# A nanobody against DNA polymerase III subunit chi

The surface this nanobody covers has three parts: a helix rich in positive charge, a hydrophobic patch on the neighboring strands, and a charged tail. It belongs to DNA polymerase III subunit chi from Oceanospirillaceae. Every structure and outcome here comes from computation, not from an experiment.

The target: MARCDFYVLPSSDVEARIHFLYKLLEKIVSLGHKVYIRAASEQQAKLLDNRIWDYQDQAFLPHSLVAEGLESPIEIGYGDAQPTHKDIFLNFDLEIPDQALSFNRIIEIVVQEQNILEATRCNFRHYKKAGYDIHMNDMRKKN

The starting nanobody: EVQLVESGGGLVQAGGSLRLSCVASGITISDDYLAWYRQPPGNERDWVATIFKEQTNYADSVKGRFTVSRDNAKNTLYLQMNSLEPEDTATYYCWDFGELIWGQGTLVTVSS

In silico complex, binder last:
Amino acid sequence: MARCDFYVLPSSDVEARIHFLYKLLEKIVSLGHKVYIRAASEQQAKLLDNRIWDYQDQAFLPHSLVAEGLESPIEIGYGDAQPTHKDIFLNFDLEIPDQALSFNRIIEIVVQEQNILEATRCNFRHYKKAGYDIHMNDMRKKN
Amino acid sequence: EVQLVESGGGLVQAGGSLRLSCVASGITISDDYLAWYRQPPGNERDWVATIFKEQTNYADSVKGRFTVSRDNAKNTLYLQMNSLEPEDTATYYCWDFGELIWGQGTLVTVSS
């Protein structure tokens, strides 16, 4: 059965989501997996692309926008984008597109900000209805 | 309507124990992601514990002393608090991820 992982962060800061994204990407790439990052818009996709580029001073993260037509272990897209694989779907959109349900694994990153909480709550209910094997990874253990 | 109602708070001596209850109505908690939080006087809410399926997680400050559990037949979440310390004094809240709702809280006061 397809798997869904929620990473629940303690921060209410939306920037914490992007910082955690870097750590996930390092792990995904090091394990030889491919990931498609779904952005809510072209603007968000380009922002993520630039942020991952800037982070490369600290880690090698080969990535591309799907529109560029280049195959890489980290693909970023929005709208009607067609990623080259169905390995890992990492959701940065507020809604979950039907294409996500065809992936082997879905990842959601939750912060304590109202809009993201509401979106990820709705998606949590969606994955339950779809029969996904849901894993909750609580990053709030240390205080 | 969806509600979470906490109870079981009160005054207790340091080293004592309390069991908090959170009764849910309007939702079924058996497959939901549930948590306990606490708000010490004059401070922000701090995460205490979570339960999802068979998995439980605890803040380092309460690990080994507190236990979260639930009774699906009673639709109730529990927090067993042992070896209480004055620093555990707070209003305790239960929280449900599926509906993003909080209970109204139950006050725990630990005296030395």

Numbering runs sequentially along each chain, without an antibody scheme. Mutated residues are always the nanobody's, and the partners they touch are chi's. We compare each design with the incumbent, the best so far.

## 1. Phe97→Tyr, Gly98→Gln

We begin in CDR3, where Phe97 rests against chi's Thr120, Arg121, Phe124 and Met136, and Gly98's backbone hydrogen-bonds to Arg121. Predicted affinity is higher, making this the incumbent.

Tyr97 keeps the packing and adds hydrogen bonds to Thr120 and the helix backbone. Gln98 reaches Phe124, Arg125 and Lys128. Together these gains probably outweigh a lost salt bridge from the nanobody's Asp31.

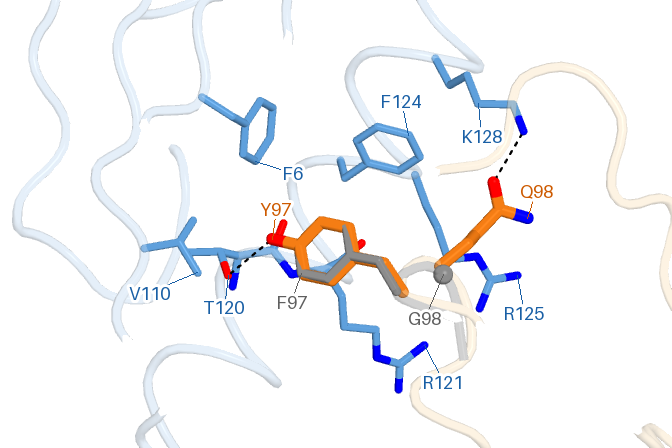
Phe97→Tyr and Gly98→Gln near Thr120, Phe124 and Lys128, with old side chains gray, new ones orange and target residues blue. Here and below, any dashes link polar atoms that lie close in one sampled model; some don't hold up in repeat predictions, and the text doesn't count them.

## 2. Thr50→Lys, Phe52→Leu, Gln55→Tyr

In CDR2, Thr50 hydrogen-bonds to chi's Asp138, Phe52 covers Phe124, Ile134 and Met136, and Gln55 grazes Met136. The design is far inferior by the score. It has no reliable placement, so we can only speculate that leucine underfills the hydrophobic patch.

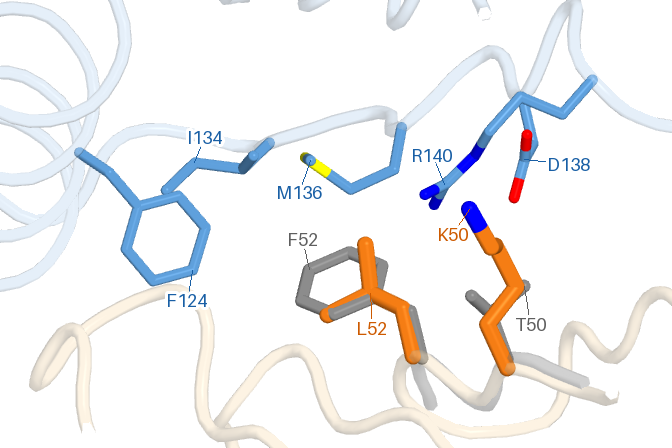
Phe52→Leu and Thr50→Lys, overlaid on the earlier pose near Phe124 and Asp138.

## 3. Tyr33→Leu, Phe52→Lys, Leu100→Gln

Tyr33, in CDR1, touches chi's Val8 and Met136 and hydrogen-bonds to Asp138 and Arg140. Phe52 covers the patch, while CDR3's Leu100 lies against Leu117, Glu118 and Arg121. These mutations are expected to reduce affinity sharply. No trustworthy pose emerges, perhaps because two rings disappear and polar groups face greasy surfaces.

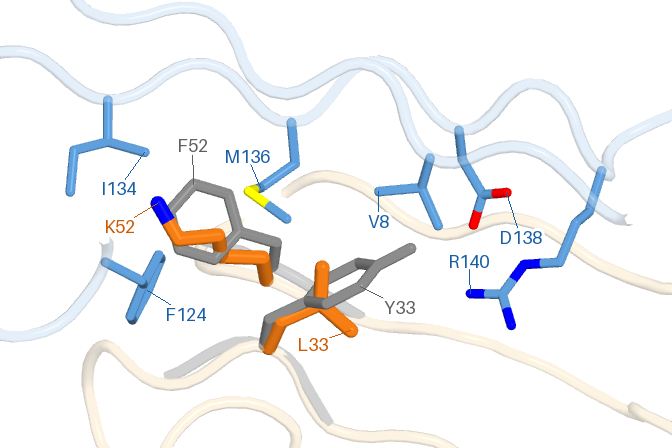
Tyr33→Leu and Phe52→Lys, overlaid on the earlier pose near Val8 and Met136.

## 4. Asp32→Glu, Tyr58→Gly, Gln98→Glu

CDR1's Asp32 brushes chi's Phe124 and Lys128, CDR2's Tyr58 has no steady partner, and Gln98 hydrogen-bonds to Lys128. Superior by the score, this design becomes the incumbent.

Glu32 forms a salt bridge with Lys128, Glu98 pairs with Arg125 and Lys128, and Asp31 regains its bridge. Gly58 only skims Lys141. Matching acids to a basic helix is the likely benefit.

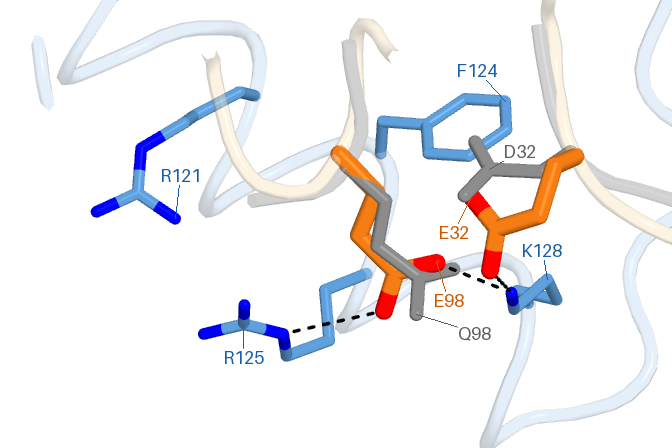
Gln98→Glu and Asp32→Glu beside Arg125 and Lys128.

## 5. Tyr33→Phe, Tyr97→Phe, Glu98→Gly

Tyr33 hydrogen-bonds to chi's Asp138 and Arg140, Tyr97 bonds to the helix, and Glu98 holds two salt bridges. Predicted affinity is much lower. Both phenylalanines still pack, but the hydroxyl bonds and position 98's bridges vanish, suggesting that packing alone cannot replace them.

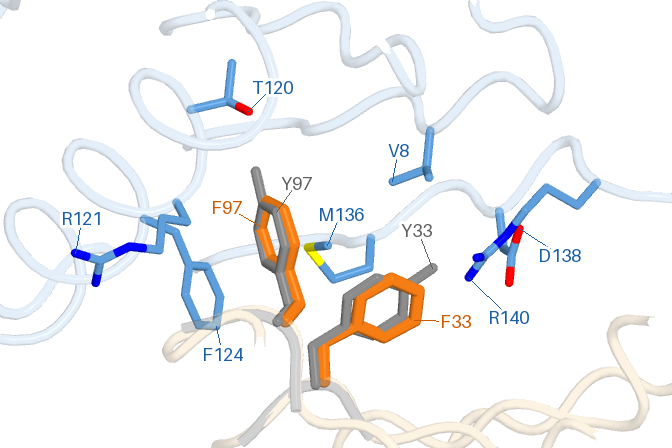
Tyr97→Phe and Tyr33→Phe with Thr120, Asp138 and Arg140.

## 6. Tyr33→Ser, Tyr97→Val, Leu100→Ile

Both tyrosines touch chi's Met136, and Leu100 meets Leu117. By the score, the result is greatly inferior. Its position is uncertain, but serine and valine are probably too short to stand in for the rings.

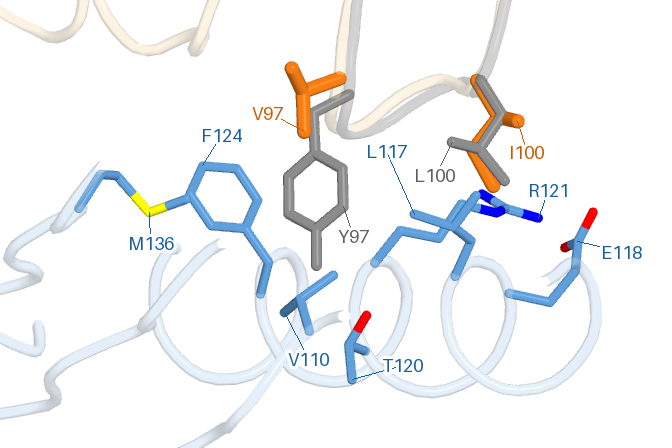
Tyr97→Val and Leu100→Ile, overlaid on the earlier pose near Leu117 and Phe124.

## 7. Phe52→Thr, Asn57→Ala, Leu100→Tyr

Phe52 sits on the patch, CDR2's Asn57 against chi's Asp138, and Leu100 on the helix. We expect a large reduction in affinity. With no dependable pose, lost coverage of the patch is just one plausible cause.

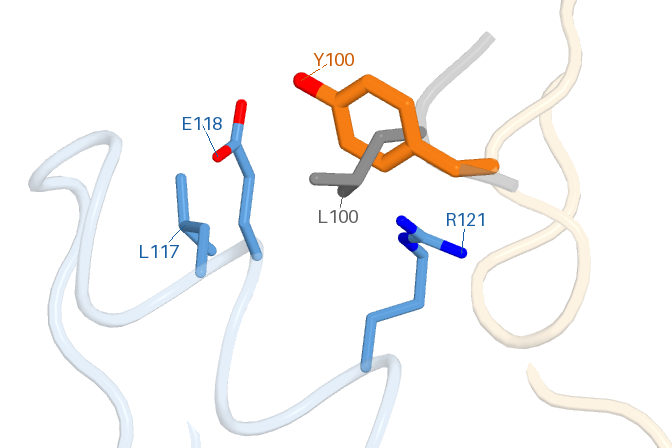
Leu100→Tyr with Leu117, Glu118 and Arg121.

## 8. Asp31→Phe, Asn57→Gln, Gly58→Tyr

CDR1's Asp31 pairs with chi's Lys128, Asn57 touches Asp138, and Gly58 skims Lys141. Predicted affinity falls steeply, and the binding mode is unresolved. Putting a bulky, uncharged ring beside the lysine may contribute.

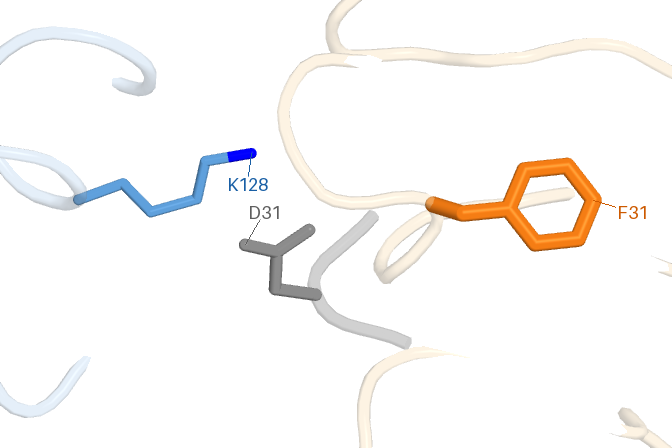
Asp31→Phe, overlaid on the earlier pose beside Lys128.

## 9. Glu32→Asp, Tyr33→His, Glu98→Gln

Glu32 and Glu98 share chi's Lys128, while Tyr33 reaches Asp138 and Arg140. This combination is far inferior by the score and cannot be placed with confidence. Asp32 and Gln98 were both accommodated in design 1, so suspicion falls on the shorter His33, though it is not tested alone.

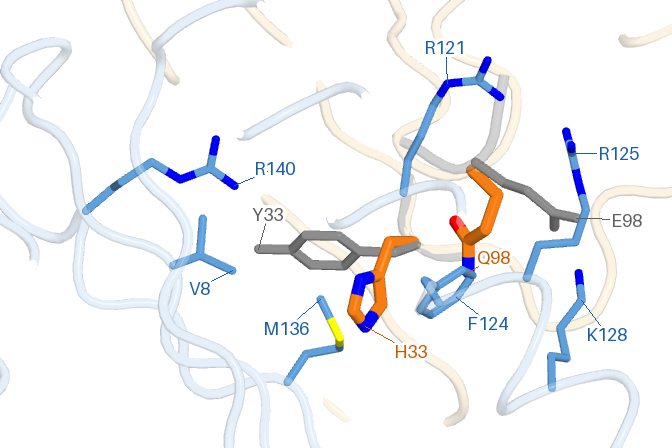
Glu98→Gln and Tyr33→His, overlaid on the earlier pose near Lys128 and Arg140.

## 10. Gly58→Tyr, Ala59→Leu, Glu99→His

CDR2's Gly58 and Ala59 just graze chi's Lys141, and CDR3's Glu99 forms a salt bridge with Arg125. The mutations are expected to enhance affinity, and all three pass into the new incumbent.

Tyr58 remains peripheral, Leu59 reaches Asn143, and His99 hydrogen-bonds to Arg125. Extra contact with the tail may help, but the contacts do not clearly explain a gain that costs a salt bridge.

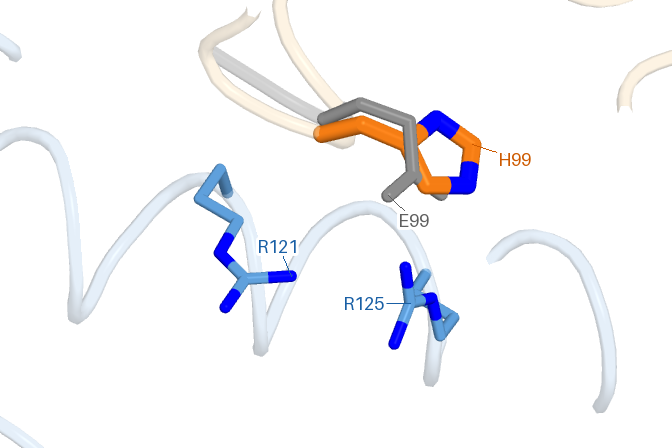
Glu99→His near Arg121 and Arg125.

## 11. Tyr97→Leu, Glu98→Ser, Leu100→Met

These three residues line chi's helix from Leu117 to Lys128, with Tyr97 also reaching Phe6 and Met136. Predicted affinity is far lower. Leu97 retains only Arg121 and Phe124, Ser98 makes no salt bridges, and Met100 loses Glu118. CDR3's grip appears to loosen throughout.

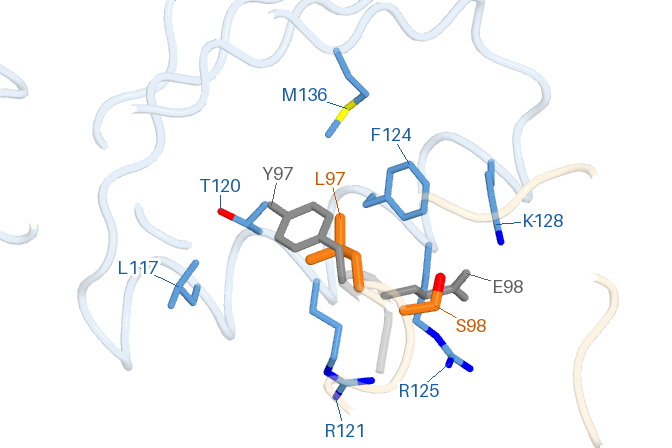
Tyr97→Leu and Glu98→Ser with Thr120, Phe124 and Arg125.

## 12. Tyr33→Arg, Lys53→Arg, Tyr58→Leu

Tyr33 spans chi's Val8 and Arg140, CDR2's Lys53 hydrogen-bonds to Ile134's backbone, and Tyr58 brushes Lys141. The score rates this design much inferior. No convincing pose appears; arginine may be a poor substitute for a ring between hydrophobic residues and another arginine.

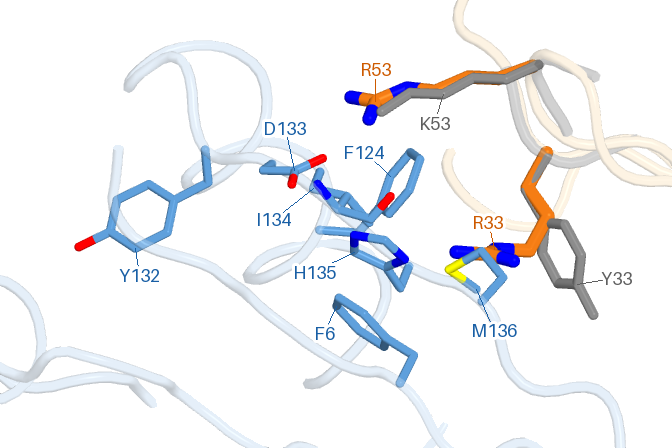
Tyr33→Arg and Lys53→Arg, overlaid on the earlier pose near Asp133, Ile134 and Met136.

## 13. Tyr33→Arg, Glu98→Trp, Leu100→Gly

Tyr33 contacts chi's strands and tail, Glu98 pairs with Arg125 and Lys128, and Leu100 packs against Leu117. The set is expected to reduce affinity greatly. Placement is unreliable, plausibly because three anchors change character at once.

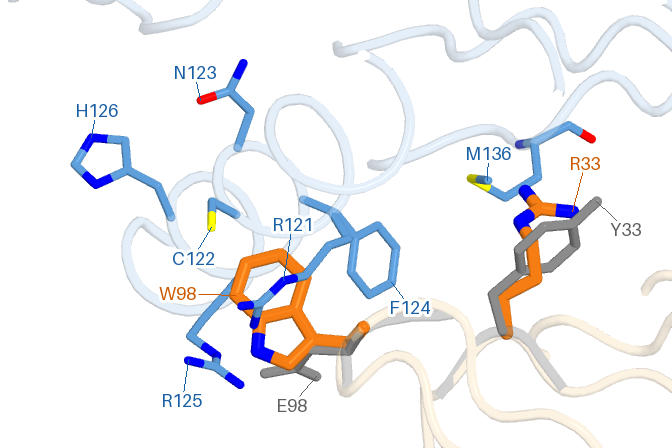
Glu98→Trp and Tyr33→Arg, overlaid on the earlier pose near Arg125 and Met136.

## 14. Phe52→Met, Gln55→Arg, Leu100→Tyr

Phe52 covers chi's Phe124, Ile134 and Met136, Gln55 grazes Met136, and Leu100 meets the helix. Here predicted affinity is much lower, with no settled pose. Methionine is hydrophobic, but the patch may prefer a flat ring.

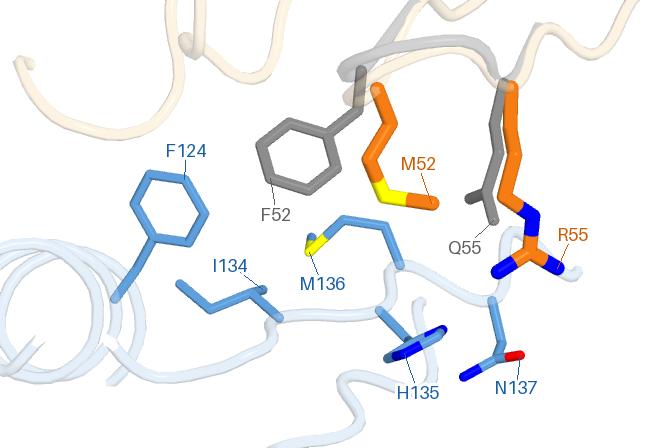
Phe52→Met and Gln55→Arg, overlaid on the earlier pose near Phe124 and Met136.

## 15. Gln55→Arg, Leu59→Phe, Leu100→Val

Gln55 brushes chi's Met136, Leu59 touches Asn143, and Leu100 rests on Leu117, Glu118 and Arg121. The design proves far inferior by the score. Without a credible pose, we cannot tell whether added charge or altered packing is responsible.

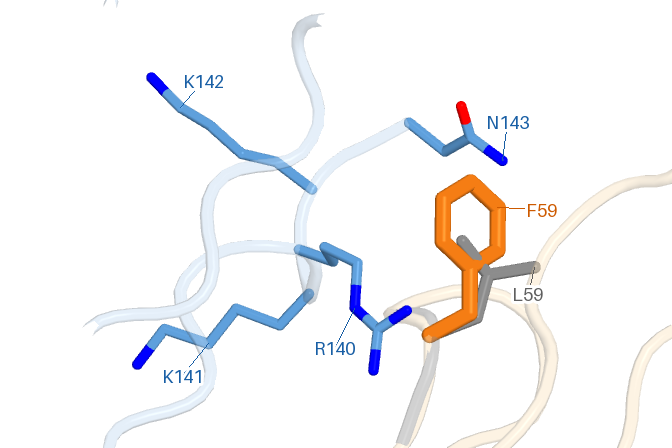
Leu59→Phe, overlaid on the earlier pose beside Lys141 and Asn143.

## 16. Asp31→Ser, Lys53→Tyr, Leu100→Ala

Asp31 pairs with chi's Lys128, Lys53 bonds to Ile134's backbone, and Leu100 touches three helix residues. Predicted affinity drops substantially. Ser31 offers hydrogen bonds but no charge, Tyr53 finds no steady partner, and Ala100 keeps only Arg121. The nanobody's Tyr97 also loses some packing, so the losses probably accumulate.

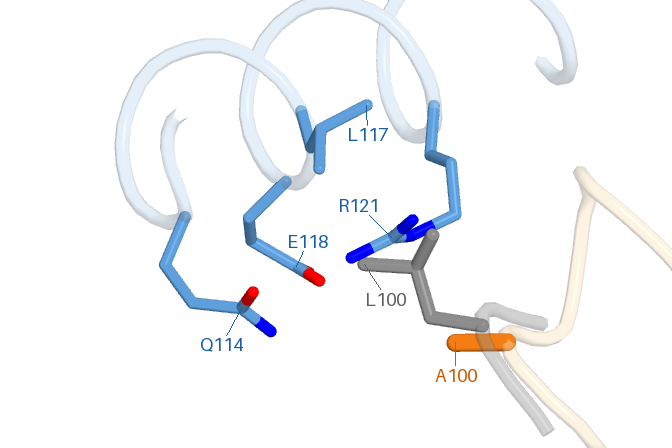
Leu100→Ala with Leu117, Glu118 and Arg121.

## 17. Asn57→Asp, Leu59→Met, Leu100→Tyr

Asn57 lies against chi's Asp138, Leu59 against Asn143, and Leu100 along the helix. These mutations are expected to reduce affinity by a wide margin. Asp57 gains a salt bridge to Lys142 but puts negative charge beside Asp138. Met59 loses Asn143, and Tyr100 touches only Arg121. Repulsion and poorer packing likely outweigh the new bridge.

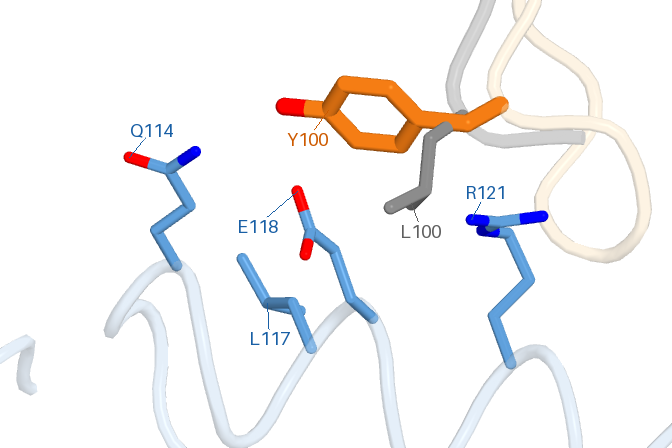
Leu100→Tyr near Gln114, Leu117 and Arg121.

## What this target wants

Design 10 is the best overall, with a confidently modeled interface and predicted affinity far higher than the start's. It carries Asp32→Glu, Ala59→Leu, Phe97→Tyr, Gly98→Glu and Glu99→His.

Its sequence: EVQLVESGGGLVQAGGSLRLSCVASGITISDEYLAWYRQPPGNERDWVATIFKEQTNYLDSVKGRFTVSRDNAKNTLYLQMNSLEPEDTATYYCWDYEHLIWGQGTLVTVSS

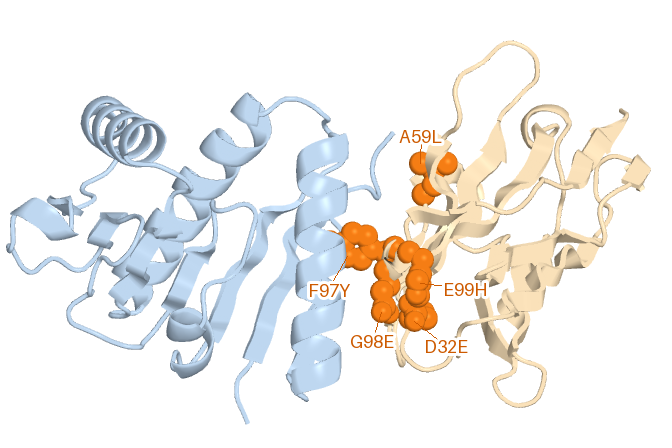
The final complex, target pale blue and nanobody pale orange, with side chains that differ from the start as orange spheres.

Because mutations always came in groups, each position's preference is an inference. The predictions favor three aromatic anchors on the nanobody: Phe52 over chi's hydrophobic patch, and Tyr33 and Tyr97, which combine packing with hydrogen bonds. They favor acids at 31, 32 and 98, facing chi's Lys128 and, for 98, Arg125. At 99, a hydrogen-bonding histidine appears sufficient.

Around that core, they favor leucine at 100 against the helix and at 59 against the tail, Lys53 at the strand edge, and neutral polar residues at 50 and 57 beside chi's Asp138. They disfavor trading away the rings or tyrosine hydroxyls, stripping the acids that face chi's Lys128, reshaping Leu100, and putting an acid next to chi's Asp138.